Substitutions in a nanobody designed against a short-chain dehydrogenase

The target was a bacterial short-chain dehydrogenase. Its site combined methionine-rich helices with neighbouring loops that exposed backbone groups and several charged side chains. All structures and binding outcomes described here were computed by a model, and none was measured in an experiment.

Target sequence: MINARAEYNFSGARVLVTGGSNGIGYGIASAFAAAGAQVTITGTREASQEYDNDLSAFTYQSLKVEDRSAIQSLADNLEGLDILINNAGASLPGGQDEWNPEVFDQALRINLTSTFDLASACKPHLTRSELPGGASIIGIASMTSFFGHEMVPGYGAAKAGLVQLSKTLGISWAQHGIRANAIAAGMIDTRMTSVMKDIPEMNDPIMNRTPMKRWGTPEDIASAALFLSSQHASYITGQTLIVDGGYSVFG

Starting nanobody sequence: ELQLVESGGGLVQAGGSLTVSCAASGDLSRIIRMGWSRQAPGKERELVAEINVLGKTEYADTVKGRFTISRDNAKNTLYLQMNSLKPEDTAMYYCAATQFYGFVLLEHWGQGTQVTVSG

Structure prediction before any mutation:
């Protein structure tokens, strides 16, 4: 029998995952909780019972990330924080056209400004963190961080900005014991996307561009988040780890 | 451009039934799911029911057994049959459709149709 399993121990670590009620965020939150962390997630609904996923392993906080004062209030109410996962985001906020300047601004606010606001509000907690290897901030980026997409000028600009913001946080906050990195996710199988695997017109172009010839899973992303937050990544800051099955390097 | 237009809302007495409709037009390609959400005054918009392109349905617990979502692909129309209506079902009901383009899920919303349950 050949094994390559890694096991992580985050007992005592305090983790905040924005947008942790479904998809990638839920996968990350679940992986940290399974590793023994105390996990807080956010979502936009008033109560955790309004979600289909079982959220009983987490503390739930309602948060609209575009609300700067709500971000500050959430951070002020934390007893401490070691790991911040900036995962909340939305393309076409409110289902509107991002070529509209107001929608473009909103996309930047939700997907980029909120991550800065959360990092800034949480910085006192992260500075006091005793997490071995340093406190950890991870931004969840996108293939649109690197490739243009005509439908999302705002979302794409924000996700490119998140990669750059991670570099600056990594440089500037190293003196505070805080590491900051990004994970750029490829095509991930979630409840929202799972039906596409059964539709050749949608699935085949993705498979043709993905050398590994499969969809990623929330667990593929979560594994990168655990690693980057662990003491084994103690010399990694300001970096973006691309988890996409080879999509971005296939020409 | 995908367009969604709701109709069929109105005033109904508690215990009654109502069907709301959503006509889809324009670019209908790449739709992976459609659904109904509702928003009562002062409340967050909440999912009511959804149906994916392969016909699988999901319902909020508060409407299970009372509401039925269906889609007529020939007419490009989504329906929500609401039975055993309660005053707490009073809300603006929005049709939504999700399209997939590359790395992006695009969610489109209609303008809504008001359902008011009295008594």
């Amino acid at each position: 029998m050949i094994n390559a399993r890694a096991e992580y121990n985050f007992s005592g670590a305090r983790v905040l995952v924005t947008g942790g009620s479904n998809g990638i965020g839920y996968g990350i939150a679940s992986a940290f909780a399974a590793a023994g962390a105390q996990v807080t997630i956010t979502g936009t609904r008033e109560a955790s019972q309004e979600y289909d996923n079982d959220l009983s392993a987490f503390t739930y906080q309602s948060l609209k990330v575009e609300d700067r004062s709500a971000i500050q209030s959430l951070a002020d109410n934390l007893e401490g924080l070691d790991i911040l996962i900036n995962n909340a985001g939305a393309s076409l906020p409110g289902g509107q056209d991002e070529w509209n300047p107001e929608v473009f601004d909103q996309a930047l606010r939700i997907n980029l400004t909120s991550t800065f606001d959360l990092a800034s509000a949480c910085k006192p907690h992260l500075t006091r963190s005793e997490l071995p290897g340093g406190a950890s901030i991870i931004g969840i980026a996108s293939m649109t961080s690197f490739f243009g997409h005509e439908m999302v000028p705002g979302y794409g600009a924000a996700k490119a900005g998140l990669v750059q913001l991670s570099k600056t946080l990594g440089i500037s906050w190293a003196q505070h014991g805080i590491r900051a990195n990004a994970i750029a996710a490829g095509m991930i199988d979630t409840r929202m996307t799972s039906v596409m695997k059964d539709i050749p017109e949608m699935n085949d172009p993705i498979m043709n561009r993905t050398p590994m010839k499969r969809w990623g899973t929330p667990e593929d992303i979560a594994s990168a988040a655990l690693f980057l937050s662990s003491q084994h990544a103690s010399y990694i800051t300001g970096q973006t780890l691309i988890v996409d099955g080879g999509y971005s390097v296939f020409g | 451009e995908l367009q969604l237009v709701e109709s069929g809302g109105g005033l109904v007495q508690a215990g009654g039934s109502l069907t709301v409709s959503c006509a889809a037009s324009g670019d209908l390609s790449r739709i992976i799911r459609m659904g109904w959400s509702r928003q009562a005054p002062g409340k967050e918009r909440e999912l009511v029911a959804e149906i994916n392109v392969l016909g699988k349905t999901e319902y909020a617990d508060t409407v299970k057994g009372r509401f039925t979502i269906s889609r007529d692909n020939a007419k490009n129309t989504l329906y929500l049959q609401m039975n055993s209506l309660k005053p707490e079902d009073t809300a603006m009901y929005y049709c939504a459709a999700t399209q997939f383009y590359g790395f992006v899920l695009l969610e489109h919303w209609g303008q809504g149709t008001q359902v008011t349950v009295s008594g």

Residues are numbered sequentially along each chain, not by an antibody scheme. In the starting model, nanobody residues I32, N52, V53 and L54, from the CDR1 and CDR2 loops, gathered around target V195. In CDR3, F100 and F103 lay against largely hydrophobic surfaces, while Y101 and L105 made backbone hydrogen bonds to target H149 and S91. Each design was built from and compared with the best so far, called the working design.

The first design changed T to W at position 98 and L to D at position 105. Nanobody T98 had grazed target M192, against which L105 also rested. The mutant was predicted to bind about as well as the working design. W98 packed against M192, while D105 lost that contact but kept the bond to target S91, so gain and loss may have cancelled.

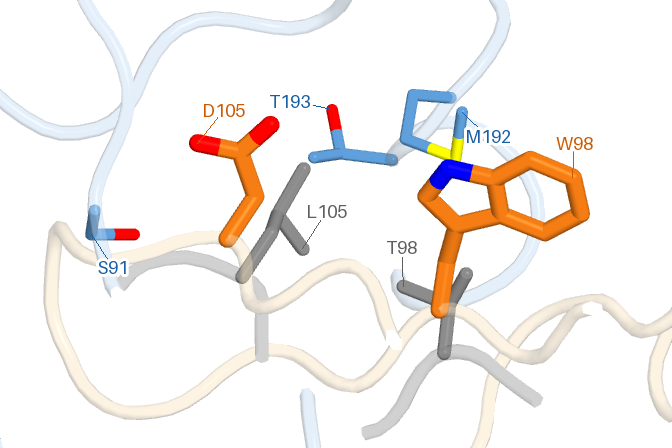
T to W at 98 and L to D at 105 are shown near target S91, M192 and T193, with old side chains gray, new ones orange and target residues blue. Each close-up shows one of several predicted models, with close polar atoms joined by dashes; some don't hold up in repeat predictions, and the text doesn't count them.

The second design changed R to I at position 33 and F to V at position 100. R33 had touched target M192 and bonded to the backbone of target R191, close to its like charge; F100 had contacted target M187, M196 and I206. In the model, the pair seemed to leave affinity intact. I33 only brushed M192, and V100 met target M196 and M202. Relief of charge repulsion may have offset the lost bond.

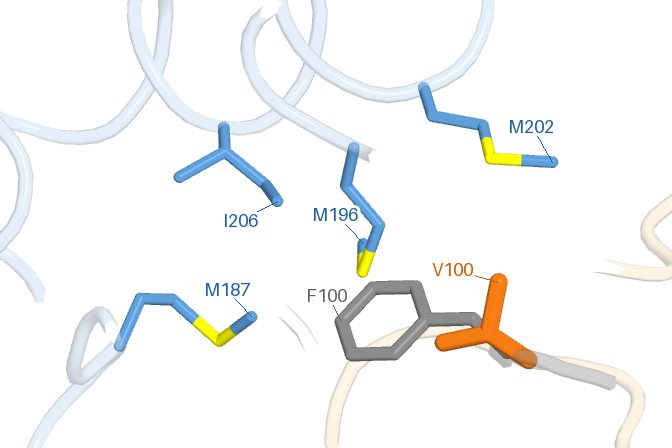
F to V at 100 is shown with target M187, M196, M202 and I206.

The third design changed L to H at position 54 and V to K at position 104. L54 had rested on target V195 and D198, and V104 on target H149 and V152. The variant was expected to bind far less avidly. Neither new residue could be placed reliably. Burying a charged lysine where valine had fitted was a plausible cost, although the histidine could also have contributed.

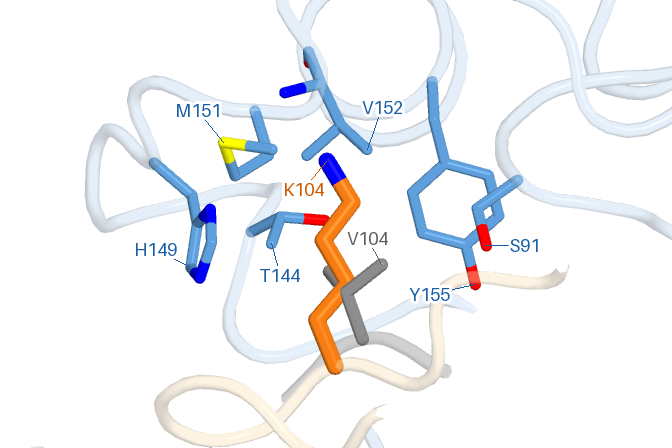
V to K at 104 is laid onto the earlier design's pose, near target H149, M151 and V152.

The fourth design changed only L to A at position 105, shortening the residue that met target S91 and M192. Here, predicted binding stayed about where it was. A105 retained both the backbone bond and contact with M192, suggesting that leucine's bulk was dispensable.

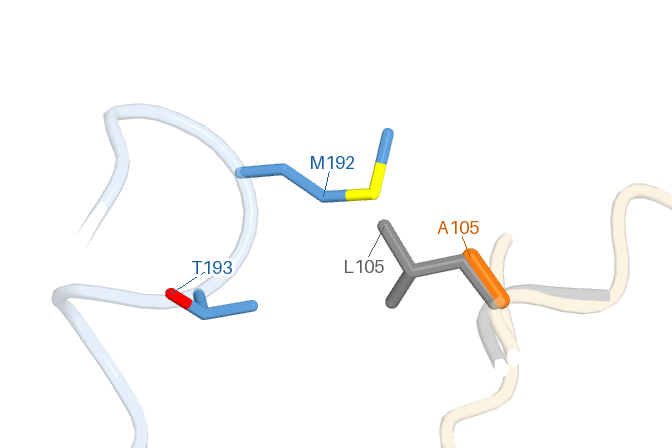
L to A at 105 is shown beside target M192 and T193.

The fifth design changed R to S at position 33, beside target R191 and M192, and L to Y at position 54, beside target V195 and D198. The nanobody ended up with weaker computed binding. The model gave no dependable placement for either residue, so contacts could not explain the result. Both designs with a ring at position 54 had fared worse, but neither isolated that substitution.

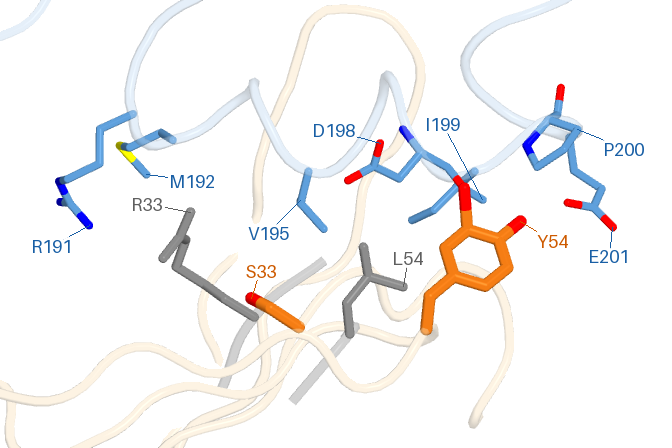
R to S at 33 and L to Y at 54 are shown with target R191, M192, V195 and D198.

The sixth design changed R to F at position 33 and F to W at position 100. The arginine had contacted target R191 and M192, and the phenylalanine target M187, M196 and I206. This mutant was predicted to match the working design. F33 lay against target V195 and W100 against target M196, M202 and I206, although nanobody L105 lost its backbone bond. Both positions apparently accepted varied hydrophobic shapes.

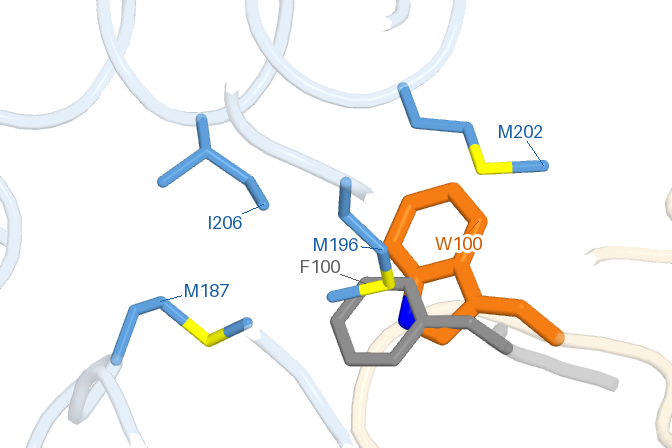
F to W at 100 is shown among target M187, M196, M202 and I206.

The seventh design changed F to Y at position 100, against target M187, M196 and I206, and L to A at position 105, against target S91 and M192. The substitutions seemed to preserve modelled affinity. Y100 contacted target M187, T193 and M196, while A105 only skimmed the surface, again suggesting that little depended on that side chain.

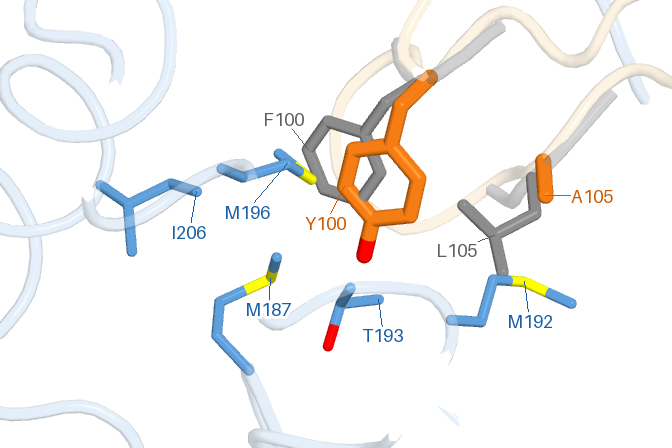
F to Y at 100 and L to A at 105 are shown with target M187, M192, T193 and M196.

The eighth design changed F to W at position 103, whose ring had sat among target M143, T144, F147, M187 and Y247. The variant was expected to bind about as well as the working design. W103 kept those neighbours, reached target H149 and hydrogen-bonded to Y247. The pocket apparently had room for a larger ring, but the added contacts brought no clear advantage.

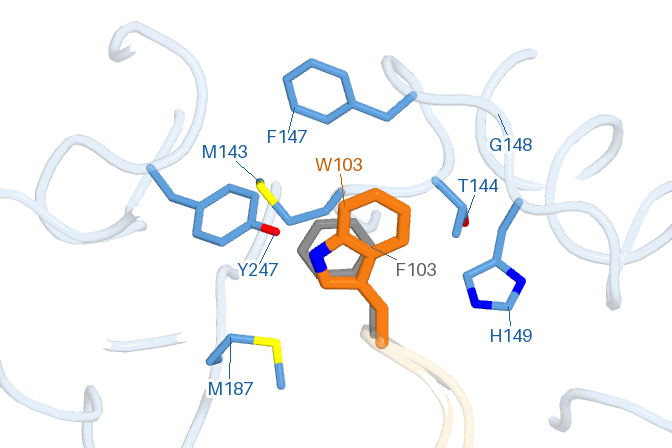
F to W at 103 is shown with target M143, F147, H149, M187 and Y247.

The ninth design changed F to M at position 103, in that same pocket, and L to S at position 105, beside target S91 and M192. Predicted binding again held steady. M103 contacted target M143, T144, H149 and Y247, while S105 made only glancing contacts. A flexible hydrophobic chain could apparently stand in for the ring. The starting sequence remained the working design.

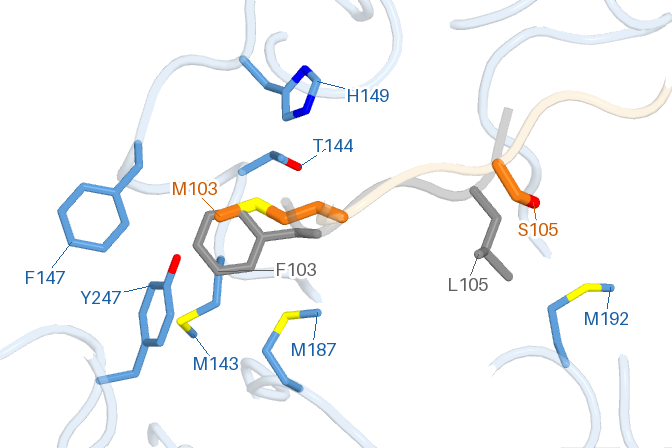
F to M at 103 and L to S at 105 are shown with target M143, H149, M192 and Y247.

The tenth design changed I to L at position 32, which had rested on target V195, M196 and M202. The nanobody ended up with far better predicted binding, and this became the working design. L32 touched the same residues, so its own contacts did not explain the gain. Elsewhere, nanobody Y101 gained packing and a hydrogen bond with target E150, and F103 reached target H149, suggesting a subtle reseating of CDR3.

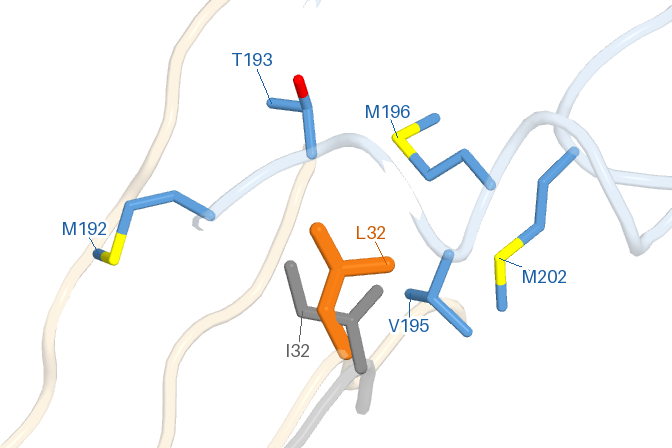
I to L at 32 is shown against target V195, M196 and M202.

The eleventh design changed Y to N at position 101 and L to Y at position 106. Y101 had engaged target H149, E150 and M151, and L106 target L92 and M151. The mutant was predicted to bind far less avidly. N101 kept the backbone bond to H149 but lost E150, while Y106 retained leucine's partners. Either the shorter reach of asparagine or crowding by the new tyrosine could have been responsible.

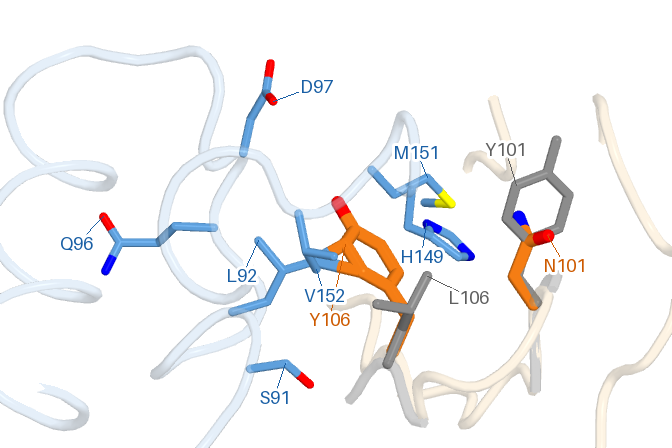
Y to N at 101 and L to Y at 106 are shown near target L92, H149 and M151.

The twelfth design changed G to R at position 102 and F to Y at position 103. G102 had scarcely reached target H149, and F103 had contacted target M143, T144, F147, H149 and M187. The pair seemed to enhance computed affinity, and both were carried forward. R102 formed a salt bridge with target E150 and a backbone bond to H149, Y103 added contact with target Y247, and both bonded to the backbone of target G148. This polar network probably helped, though neither substitution was tested alone.

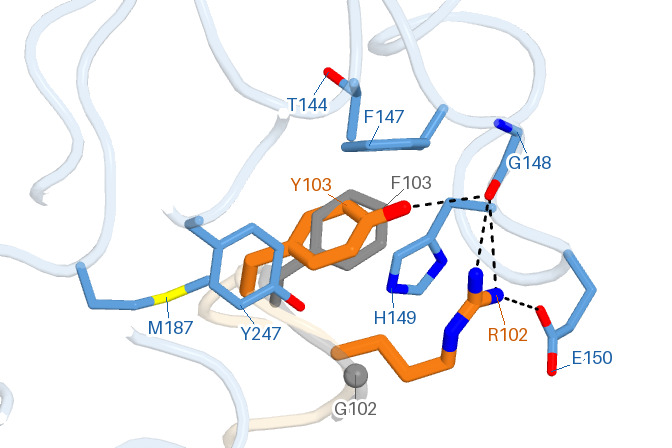
G to R at 102 and F to Y at 103 are shown with target G148, H149, E150 and Y247.

The thirteenth design changed R to P at position 102 and Y to F at position 103, replacing both partners of target G148. The variant was expected to bind far less avidly than the working design. The G148 bonds and the salt bridge disappeared, and nanobody Y101 lost its bonds to target H149 and E150. Because phenylalanine had been tolerated earlier, proline's rigid backbone may have added to the damage by distorting the loop.

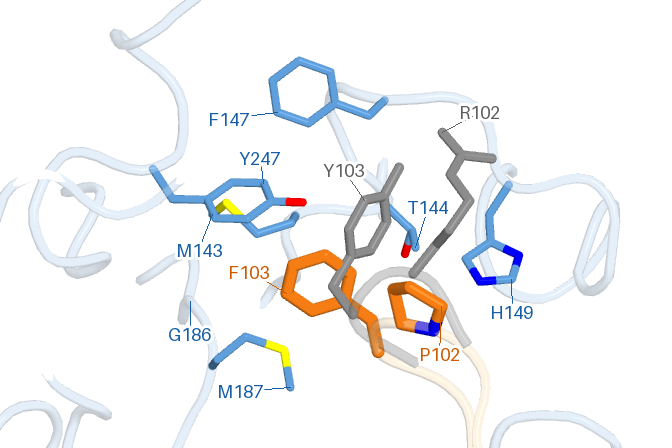
R to P at 102 and Y to F at 103 are shown near target M143, F147, H149 and Y247.

The fourteenth design changed L back to I at position 32, where leucine touched target V195, M196 and M202. This time, predicted binding stayed about level, and the working design kept leucine. I32 contacted M196 and M202 but not V195. Leucine's earlier advantage thus seemed to depend on context, perhaps mattering less once R102 and Y103 secured CDR3.

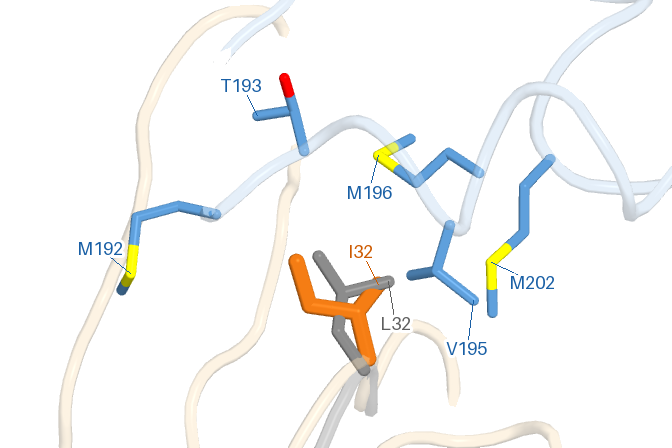
L to I at 32 is shown with target V195, M196 and M202.

The fifteenth design combined L to I at position 32, on that same helical patch, with H to W at position 108, where histidine had touched target L92. The nanobody ended up with better predicted binding, and both substitutions were kept. I32 again met target M196 and M202, while W108 spanned target L92, D97 and M151. Since isoleucine alone had been neutral, the gain probably came from tryptophan's broader ring.

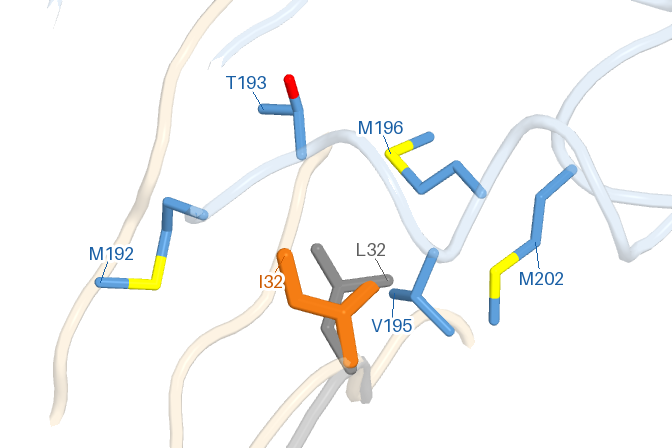
L to I at 32 is shown beside target M192, V195, M196 and M202.

The fifteenth design was the best overall and was predicted to bind far better than the start. It differed from the start by G to R at position 102, F to Y at position 103 and H to W at position 108, and its interface was modelled with confidence.

Final nanobody sequence: ELQLVESGGGLVQAGGSLTVSCAASGDLSRIIRMGWSRQAPGKERELVAEINVLGKTEYADTVKGRFTISRDNAKNTLYLQMNSLKPEDTAMYYCAATQFYRYVLLEWWGQGTQVTVSG

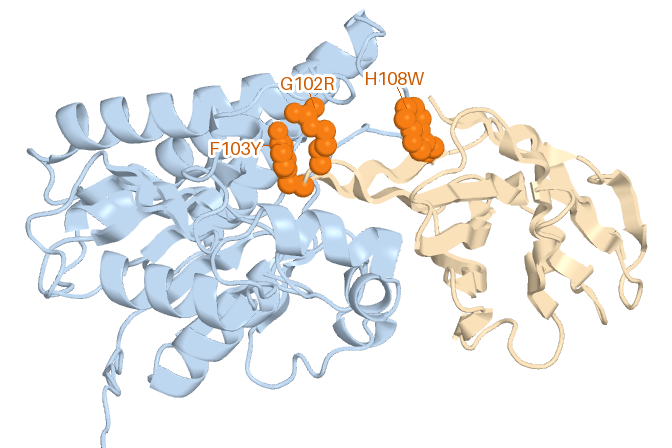
The whole final complex is shown with the target pale blue, the nanobody pale orange and the side chains that differ from the start as orange spheres.

Against this target, the predictions favored a CDR3 that combined hydrophobic packing with polar bonds to the target loop from G148 to E150. Nanobody Y101, R102 and Y103 supplied those bonds, with Y103 also filling a pocket that accepted other large hydrophobic residues. A broad aromatic side chain at nanobody position 108 suited target L92 and M151. Position 32 was served by an aliphatic residue against target M196 and M202, with leucine preferred only before R102 and Y103 were present. Nanobody positions 33 and 105 were fairly permissive, and position 100 accepted several hydrophobic or aromatic residues.

The disfavored substitutions all came in pairs, so individual blame remained uncertain. With that caution, the predictions favored keeping aliphatic residues at nanobody positions 54, 104 and 106, and avoiding a ring at 54, a charge at 104, a short polar residue at 101 and proline at 102.